Residue swaps in a nanobody against a SpoVG family protein

The target is the SpoVG family protein from Eisenbacteria bacterium, and the sequence shown may be one domain of it.

Target sequence: MKITEIRMFLCDDTKLKATLSLTLEDQFVIKGIKVIEGRQGLFLAMPSRRKEDGTYEDICHPVNKETRDYFEQTVLEHYKERREGRGSGNRRPSEDDHSSPAPPA

Starting nanobody: EVQLVESGGGLVQPGGSLRLSCAASGGSSNIYRMGWFRQAPGKEREFVAAIIFFDGDTAYADSVKGRFTISADNSKNTAYLQMNSLKPEDTAVYYCAKYGWGEYSDWGQGTLVTVSS

Structure prediction before any mutation:
Amino acid sequence: MKITEIRMFLCDDTKLKATLSLTLEDQFVIKGIKVIEGRQGLFLAMPSRRKEDGTYEDICHPVNKETRDYFEQTVLEHYKERREGRGSGNRRPSEDDHSSPAPPA
Amino acid sequence: EVQLVESGGGLVQPGGSLRLSCAASGGSSNIYRMGWFRQAPGKEREFVAAIIFFDGDTAYADSVKGRFTISADNSKNTAYLQMNSLKPEDTAVYYCAKYGWGEYSDWGQGTLVTVSS
Repeated sequence: MKITEIRMFLCDDTKLKATLSLTLEDQFVIKGIKVIEGRQGLFLAMPSRRKEDGTYEDICHPVNKETRDYFEQTVLEHYKERREGRGSGNRRPSEDDHSSPAPPA
Repeated sequence: EVQLVESGGGLVQPGGSLRLSCAASGGSSNIYRMGWFRQAPGKEREFVAAIIFFDGDTAYADSVKGRFTISADNSKNTAYLQMNSLKPEDTAVYYCAKYGWGEYSDWGQGTLVTVSS
């Protein structure tokens, strides 16, 4: 299962560094993924919901270690590129191209 | 791999208080969400409370609402359970676990709480 698009929104928070969506196989989108700063560095949190018994569960998630590693590596590498481009350039990274508000209407 | 260690259990009289700690350690101790569970002898493990470290959002079992308070220190990867107005029915081994990738995992070894006169 291949990540074919990442739409990432950087955040100015000490712990929440970004929110994002993933497009898989150009066919399916997962929204509400977060990049979080933990004690051991950055990691991903999947979208989750509160159940009737008060506990939380992830709405969707990888089911094996290989896929978890692939998701984290791909997303965190993309995050670092976005932060470096933002910090090194005089304009925002490629996110500006698709976040331009001037829709045809 | 995360290693969770519970502490703060003990013997207390009814109406007393205890504060439990769940400290995460090890090379891979990134935690987004942590929960407390308990298991009395002969009973199934039951949910007590949970917290999202990032924003402090909390959830409680009905049996402990108003008496127990969960909190977290993000900088220490530690969750706390303040237990007030303790009752004999709160007697159990209390466990913490982290939540991620669809499951609670990395369960601690537990800390015994006994509420008895």

Residues are numbered sequentially along each chain, not by an antibody scheme. Structures and outcomes alike are computed, not measured: wherever this text speaks of an effect on binding, it reports a prediction.

The template is the best design so far, at first the starting nanobody itself. The first variant has alanine in place of Ser28, in the first binding loop (CDR1), where the serine lies at the margin of the target's Gln40 with little contact. In summary, the swap is predicted to be a neutral change, and the template stays as it was. Ala28 rests against Gln40, and the binder's Ala59 now touches the target's Tyr56. Exchanging one small side chain for another at the margin probably alters little.

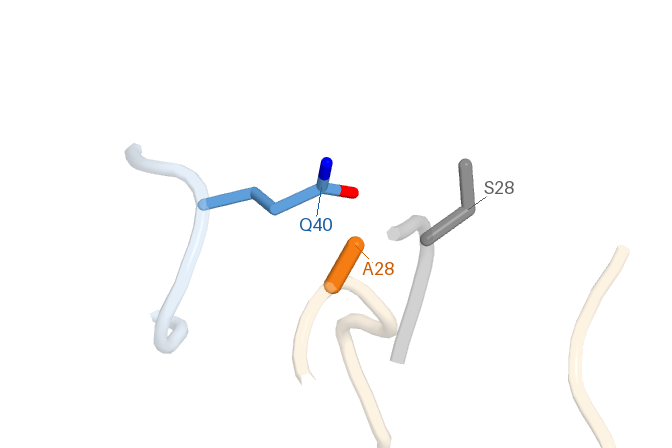
Alanine in place of Ser28, with the old side chain in gray, the new one in orange and the target's Gln40 in blue. Here and below, any dashes link polar atoms that lie close in one sampled model; a bond that most other predictions lack is treated as absent in the text.

The next variant puts proline in place of Tyr99 and serine in place of Gly102, both in the third loop (CDR3). Tyr99 lies against the target's Tyr56, Glu57 and Asp58, and its side chain hydrogen-bonds to the backbone of Asp58; Gly102 bonds to Asp58 through its own backbone. Introduce the pair and the predicted result is a decline in binding, so the template is kept. The model gives no reliable placement for the new residues. Proline has neither an aromatic ring nor a hydroxyl, which may explain part of the loss, but the two swaps cannot be separated.

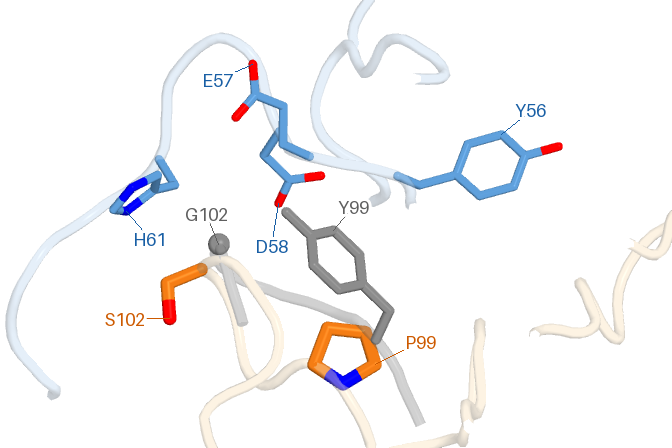
Proline in place of Tyr99 and serine in place of Gly102, near the target's Tyr56, Glu57, Asp58 and His61.

Another variant carries tyrosine in place of Gly26 in CDR1 and histidine in place of Trp101 in CDR3. Gly26 has no steady contact with the target. Trp101 packs against the target's Leu44, Met46, Pro62, Arg68 and Glu72, and its backbone bonds to Asp58 and His61. Owing to these swaps, the complex is predicted to weaken, and the template is unchanged. The new side chains cannot be placed with confidence. Histidine is smaller and more polar than tryptophan, so it probably fills this broad, partly greasy site less well, though Tyr26 may share the blame.

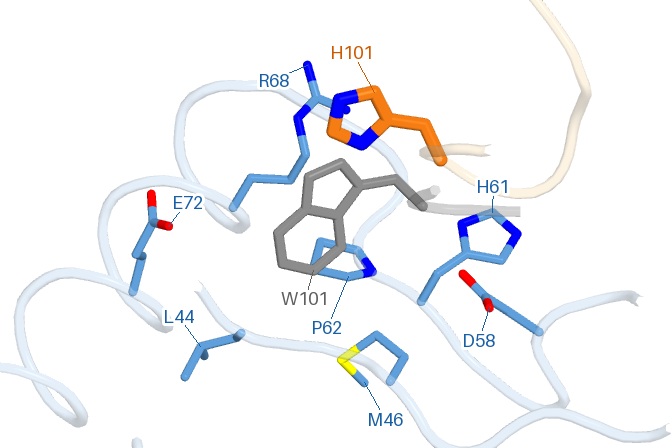
Histidine in place of Trp101, near the target's Leu44, Met46, Pro62, Arg68 and Glu72.

In the second loop (CDR2), the next variant has tyrosine in place of Phe54, whose ring rests on the target's Lys15. If this swap goes ahead, the template is predicted to be outperformed as a binder of the target, so Tyr54 is carried forward. The new ring keeps Lys15 and also reaches Ile36. Tyrosine keeps the aromatic face and adds a polar hydroxyl, a mix that plausibly suits a lysine beside an isoleucine.

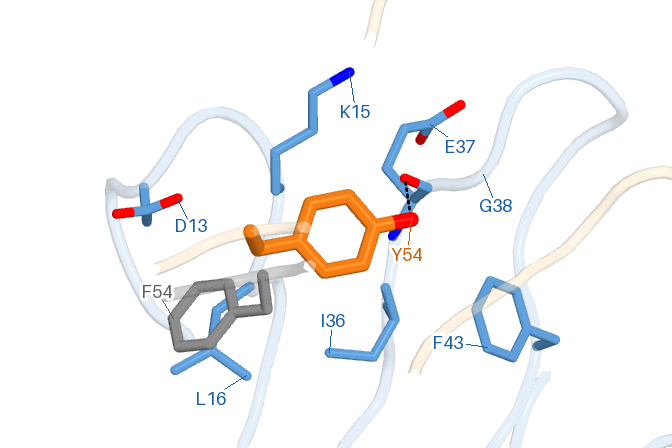
Tyrosine in place of Phe54, near the target's Lys15, Leu16 and Ile36.

The next variant has aspartate in place of Asn30 in CDR1 and phenylalanine in place of Gly102. Asn30 packs against the target's Gly38, Gln40 and Phe43, while its side chain hydrogen-bonds to the backbone of Arg39 and Gln40. Gly102 still makes its backbone bond to Asp58. In summary, the pair is predicted to be a severe setback, and the template stands. No dependable pose shows what replaces the old contacts. Aspartate exchanges a neutral amide for a negative charge, and phenylalanine is far bulkier than glycine; either could be at fault.

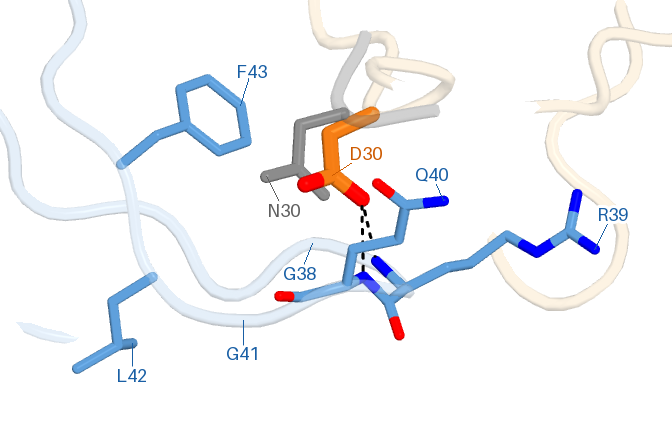
Aspartate in place of Asn30, near the target's Gly38, Arg39, Gln40 and Phe43.

The same two positions change again, with leucine in place of Asn30 and glutamine in place of Gly102. The contacts at stake are those just described. Introduce these swaps and the predicted result is a steep decline in binding; the template is retained. Again the new side chains have no trustworthy placement. Leucine cannot hydrogen-bond through its side chain, a likely cost at position 30, but the part played by Gln102 remains unknown.

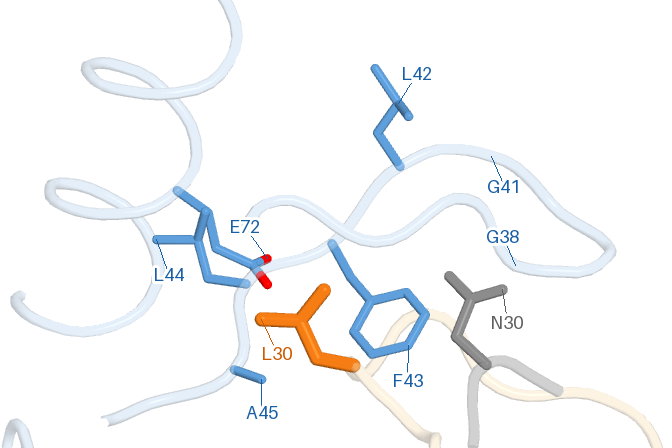
Leucine in place of Asn30, near the target's Gly38, Gly41 and Phe43.

A single swap follows in CDR3: glutamine in place of Gly100, which comes near the target's Asp58 but makes little contact. Owing to this swap, the complex is predicted to strengthen greatly, and Gln100 joins the template. Its side chain hydrogen-bonds to the backbone of the target's Leu44. Glycine has no side chain to offer, so the gain probably comes from filling an unused spot.

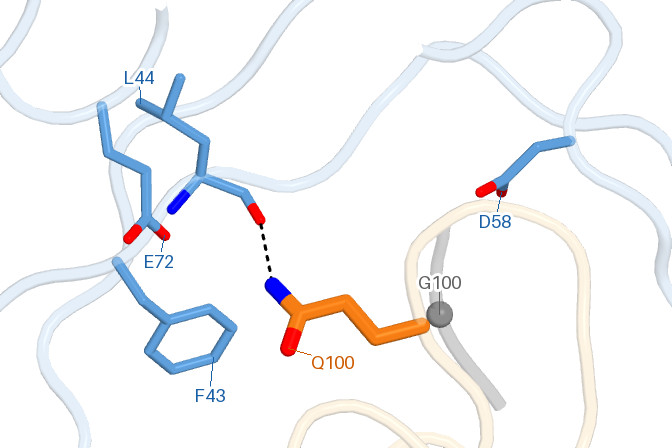
Glutamine in place of Gly100, near the target's Phe43, Leu44 and Asp58.

Two CDR1 swaps come next, asparagine in place of Ser28 and isoleucine in place of Arg33. Ser28 has no steady contact here. Arg33 packs on the target's Tyr56, hydrogen-bonds to Ser48 and forms a salt bridge with Asp58. If both swaps go ahead, the template is predicted to be outperformed, and both are carried forward. Ile33 still packs on Tyr56, Asn28 only skirts Gln40, and the binder's Tyr32 now bonds to Ser48. Ala50 also meets Tyr56, and Ala59 meets Arg50. A greasy side chain against an aromatic ring may repay the lost charge pairing, but the swaps were not tested apart.

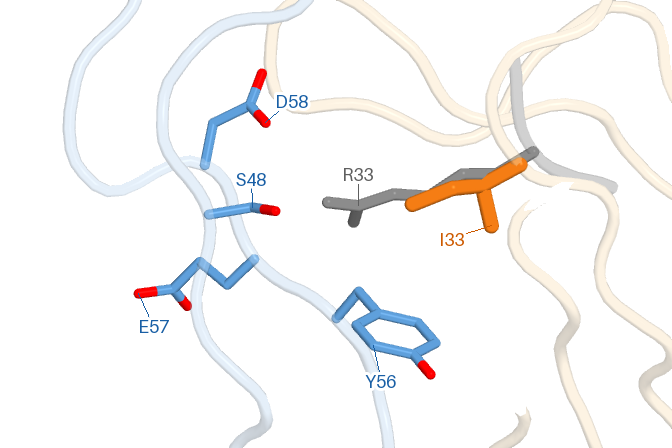
Isoleucine in place of Arg33, near the target's Ser48, Tyr56 and Asp58.

Now tyrosine stands in place of Asn30, alone. In the template, the asparagine's side chain bonds to the backbone of the target's Arg39, Gln40 and Gly41 while packing on Gly38, Gln40 and Phe43. In summary, this is predicted to be a large setback, and Asn30 stays. Tyr30 touches only Phe43, although the binder's Ser75 gains a backbone bond to Arg39. The bulkier aromatic side chain appears unable to replace the compact amide's hydrogen bonds.

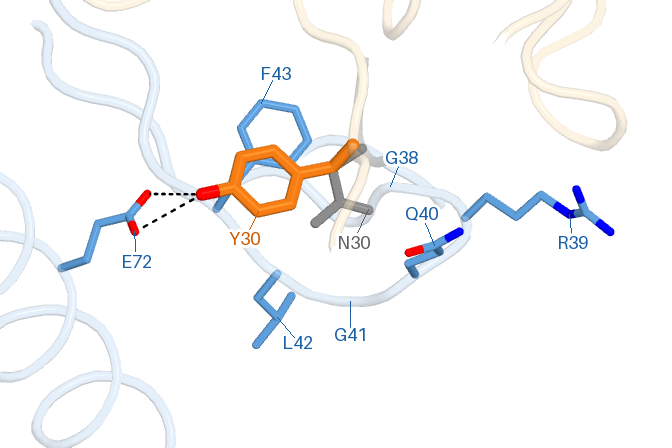
Tyrosine in place of Asn30, near the target's Arg39, Gln40, Gly41 and Phe43.

The next variant has valine in place of Ile52 in CDR2, where the isoleucine packs on the target's Tyr56. Introduce it and the predicted result is no real shift in binding, so the template is unchanged. Val52 keeps the contact with Tyr56, and the binder's Asp57 gains a salt bridge with the target's Arg50. Both side chains are greasy and similar in size, which probably makes them near equals here.

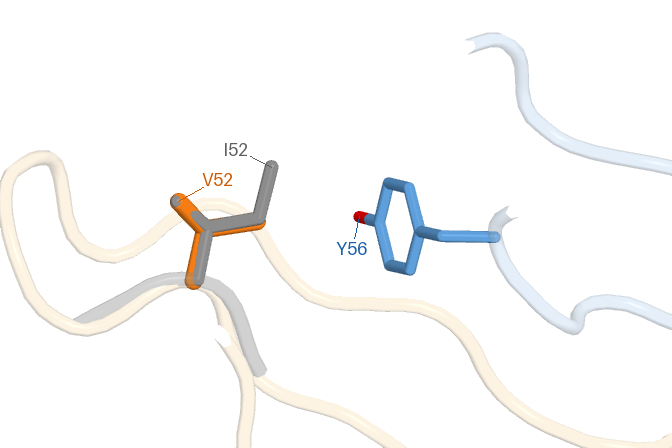
Valine in place of Ile52, near the target's Tyr56.

Position 52 changes again, with serine in place of Ile52 and proline in place of Thr58, also in CDR2. Ile52 packs on Tyr56, and the backbone of Thr58 bonds to the target's Arg50 and Tyr56. Owing to the two swaps, the complex is predicted to weaken, and the template stays. Ser52 hardly meets Tyr56, and Pro58 keeps only the bond to Arg50, though Asp57 gains a backbone bond to Tyr56. Serine is small and polar, a poor match for an aromatic ring, but Pro58 may contribute to the loss.

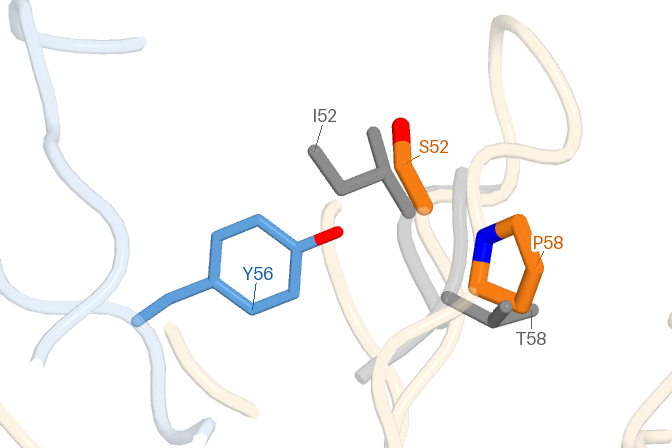
Serine in place of Ile52 and proline in place of Thr58, near the target's Tyr56.

The next variant has arginine in place of Ile33 and leucine in place of Phe53 in CDR2. Ile33 packs on Tyr56; Phe53 just grazes Lys15. If both go ahead, the template is predicted to be much the better binder, so it is kept. Arg33 packs on Tyr56 but does not recover its former bonds to Ser48 and Asp58. Tyr32 loses Ser48, Ala50 loses Tyr56, and the backbone of Thr58 loses Arg50. A charged side chain probably suits this spot less well than a greasy one, with Leu53 an untested partner in the result.

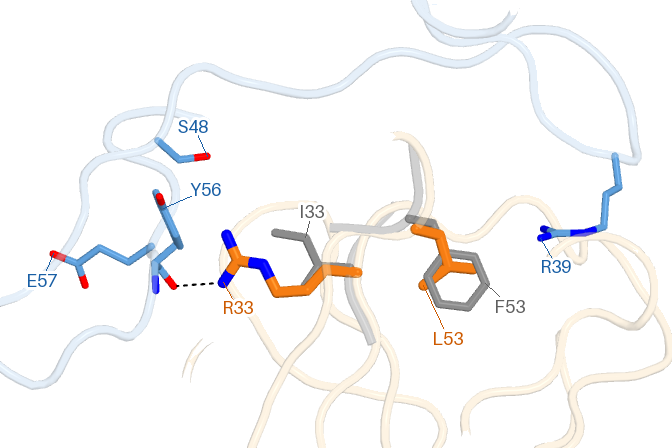
Arginine in place of Ile33 and leucine in place of Phe53, near the target's Ser48, Tyr56 and Glu57.

Back in CDR1, threonine goes in place of Ser29 and leucine in place of Asn30. Ser29 hydrogen-bonds to the target's Gln40, and Asn30 has the packing and backbone bonds already described. In summary, the pair is predicted to be a marked setback, and the template holds. Thr29 keeps the bond to Gln40. Leu30 packs on Gly38, Gln40, Gly41 and Phe43, yet makes no hydrogen bonds, which suggests that packing alone is not enough at position 30.

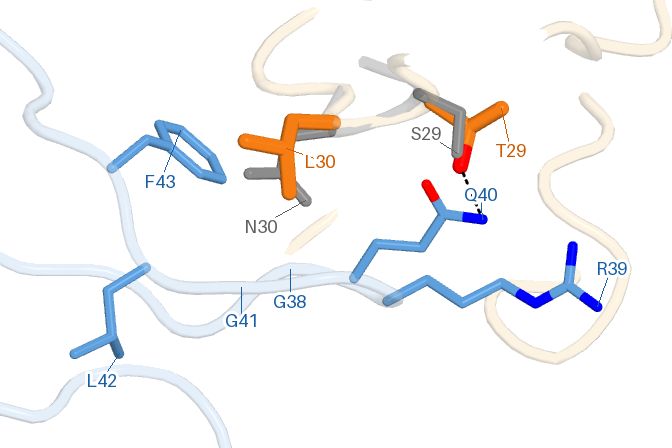
Leucine in place of Asn30 and threonine in place of Ser29, near the target's Gly38, Gln40, Gly41 and Phe43.

Two CDR3 swaps follow, leucine in place of Gln100 and aspartate in place of Glu103. Gln100 bonds to the backbone of Leu44, and Glu103 forms a salt bridge with the target's Arg68. Introduce them and the predicted result is an improvement in binding, so both enter the template. Leu100 packs on the target's Phe43 and Ala45, while the shorter Asp103 has no steady contact. Gly26 and Asn28 gain backbone bonds to Gln40, and Asp57 pairs with Arg50; Ser29 loses its bond to Gln40, and the backbone of Trp101 loses Asp58. Greasy contact by Leu100 is a plausible source of the gain, though the swaps came together.

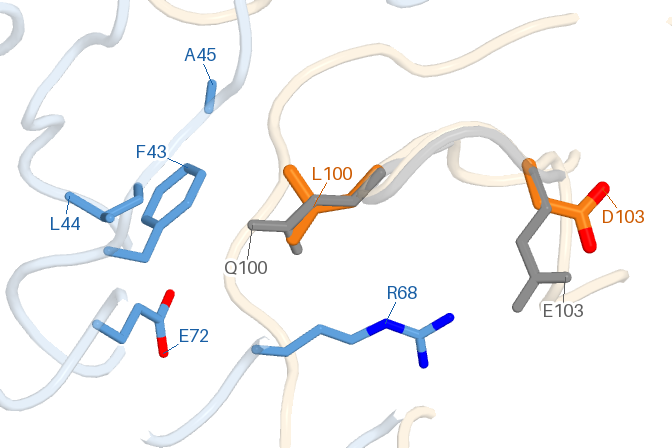
Leucine in place of Gln100 and aspartate in place of Glu103, near the target's Phe43, Ala45 and Arg68.

The next variant has proline in place of both Ile52 and Gly102. Ile52 packs on Tyr56, and the backbone of Gly102 bonds to Asp58. Owing to these swaps, the complex is predicted to weaken severely, and the template is unchanged. Neither proline has a reliable pose. Proline is rigid where glycine is flexible, which may disturb the loop, but the contacts do not settle which swap matters more.

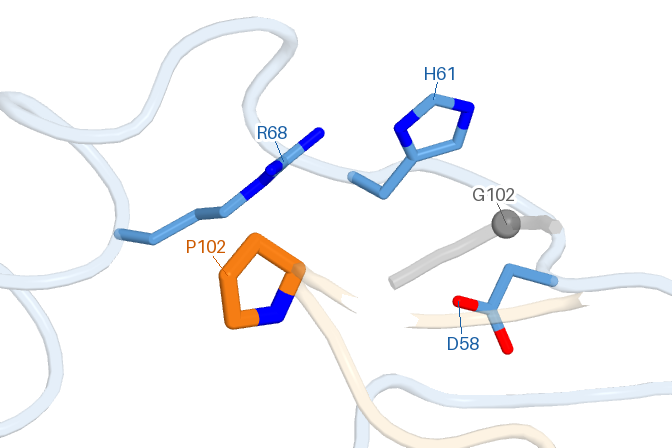
Proline in place of Gly102, near the target's Asp58, His61 and Arg68.

In CDR1, serine now goes in place of Asn30 and tyrosine in place of Ile33. Asn30 still packs and bonds along the target's residues 38 to 43, and Ile33 packs on Tyr56. If both go ahead, the template is predicted to be by far the better binder, and it remains. Ser30 touches only Phe43. Tyr33 packs on Tyr56 and bonds to its backbone, and Phe47, Tyr99 and Trp101 each gain a contact, but Gly26 and Asn28 lose their bonds to Gln40 and Ala50 loses Tyr56. Serine is probably too short to do the work of asparagine, though Tyr33 may also do harm.

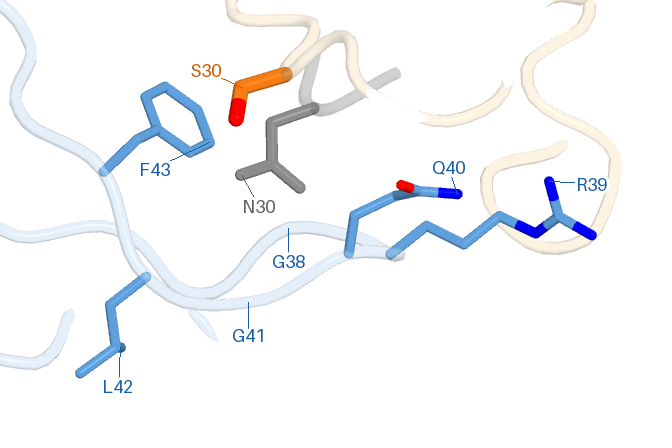
Serine in place of Asn30, near the target's Gly38, Arg39, Gln40 and Phe43.

The next variant has threonine in place of Asn28 and glycine in place of Leu100. The backbone of Asn28 bonds to Gln40, and Leu100 packs on Phe43 and Ala45. In summary, the pair is predicted to be a heavy setback, and the template is kept. Thr28 and Gly100 make little contact, and the backbone of Gly26 loses Gln40. Tyr99 regains Tyr56, and the backbone of Trp101 regains Asp58. Removing the greasy side chain at position 100 is a likely cause, but Thr28 cannot be cleared.

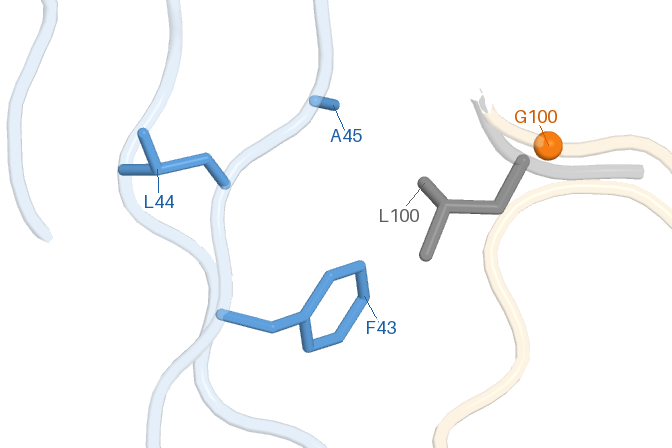
Glycine in place of Leu100, near the target's Phe43, Leu44 and Ala45.

The best design overall is therefore the template that gained Leu100 and Asp103. It differs from the starting nanobody by Asn28, Ile33, Tyr54, Leu100 and Asp103, and is predicted to bind far better.

Final nanobody: EVQLVESGGGLVQPGGSLRLSCAASGGNSNIYIMGWFRQAPGKEREFVAAIIFYDGDTAYADSVKGRFTISADNSKNTAYLQMNSLKPEDTAVYYCAKYLWGDYSDWGQGTLVTVSS

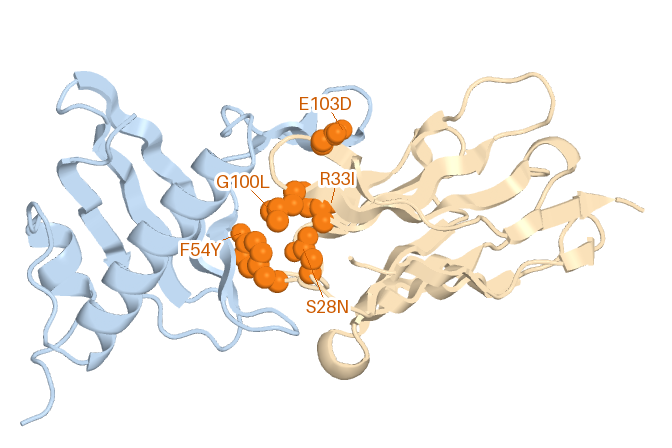
The whole final complex, with the target in pale blue, the binder in pale orange and the side chains that differ from the start as orange spheres.

The predictions favor a binder that meets this target with a few well-matched side chains. Position 30 is the clearest: it wants asparagine, which packs near Phe43 and bonds to the backbone of residues 39 to 41. Tyrosine alone costs a great deal there, and every variant with aspartate, leucine or serine also fares far worse, though always with a second swap.

Position 100 should carry a side chain that reaches the strand around Phe43, Leu44 and Ala45. Glutamine clearly beats glycine, and leucine looks better still, with some doubt because Asp103 arrived with it. Around the target's Tyr56, greasy side chains are favored: isoleucine or valine at position 52, and probably isoleucine at 33, where arginine and tyrosine appear only in weaker pairs. Position 54 suits tyrosine, beside Lys15 and Ile36.

It seems wise to keep Tyr99, Trp101 and Gly102, since every variant that alters them is predicted to be worse, but none of these was changed alone. Position 28 tolerates alanine for serine, while the separate value of Asn28 is unresolved, as is that of Asp103. Above all, avoid giving up the hydrogen bonds of Asn30 for bulk, charge or grease, and avoid leaving position 100 empty.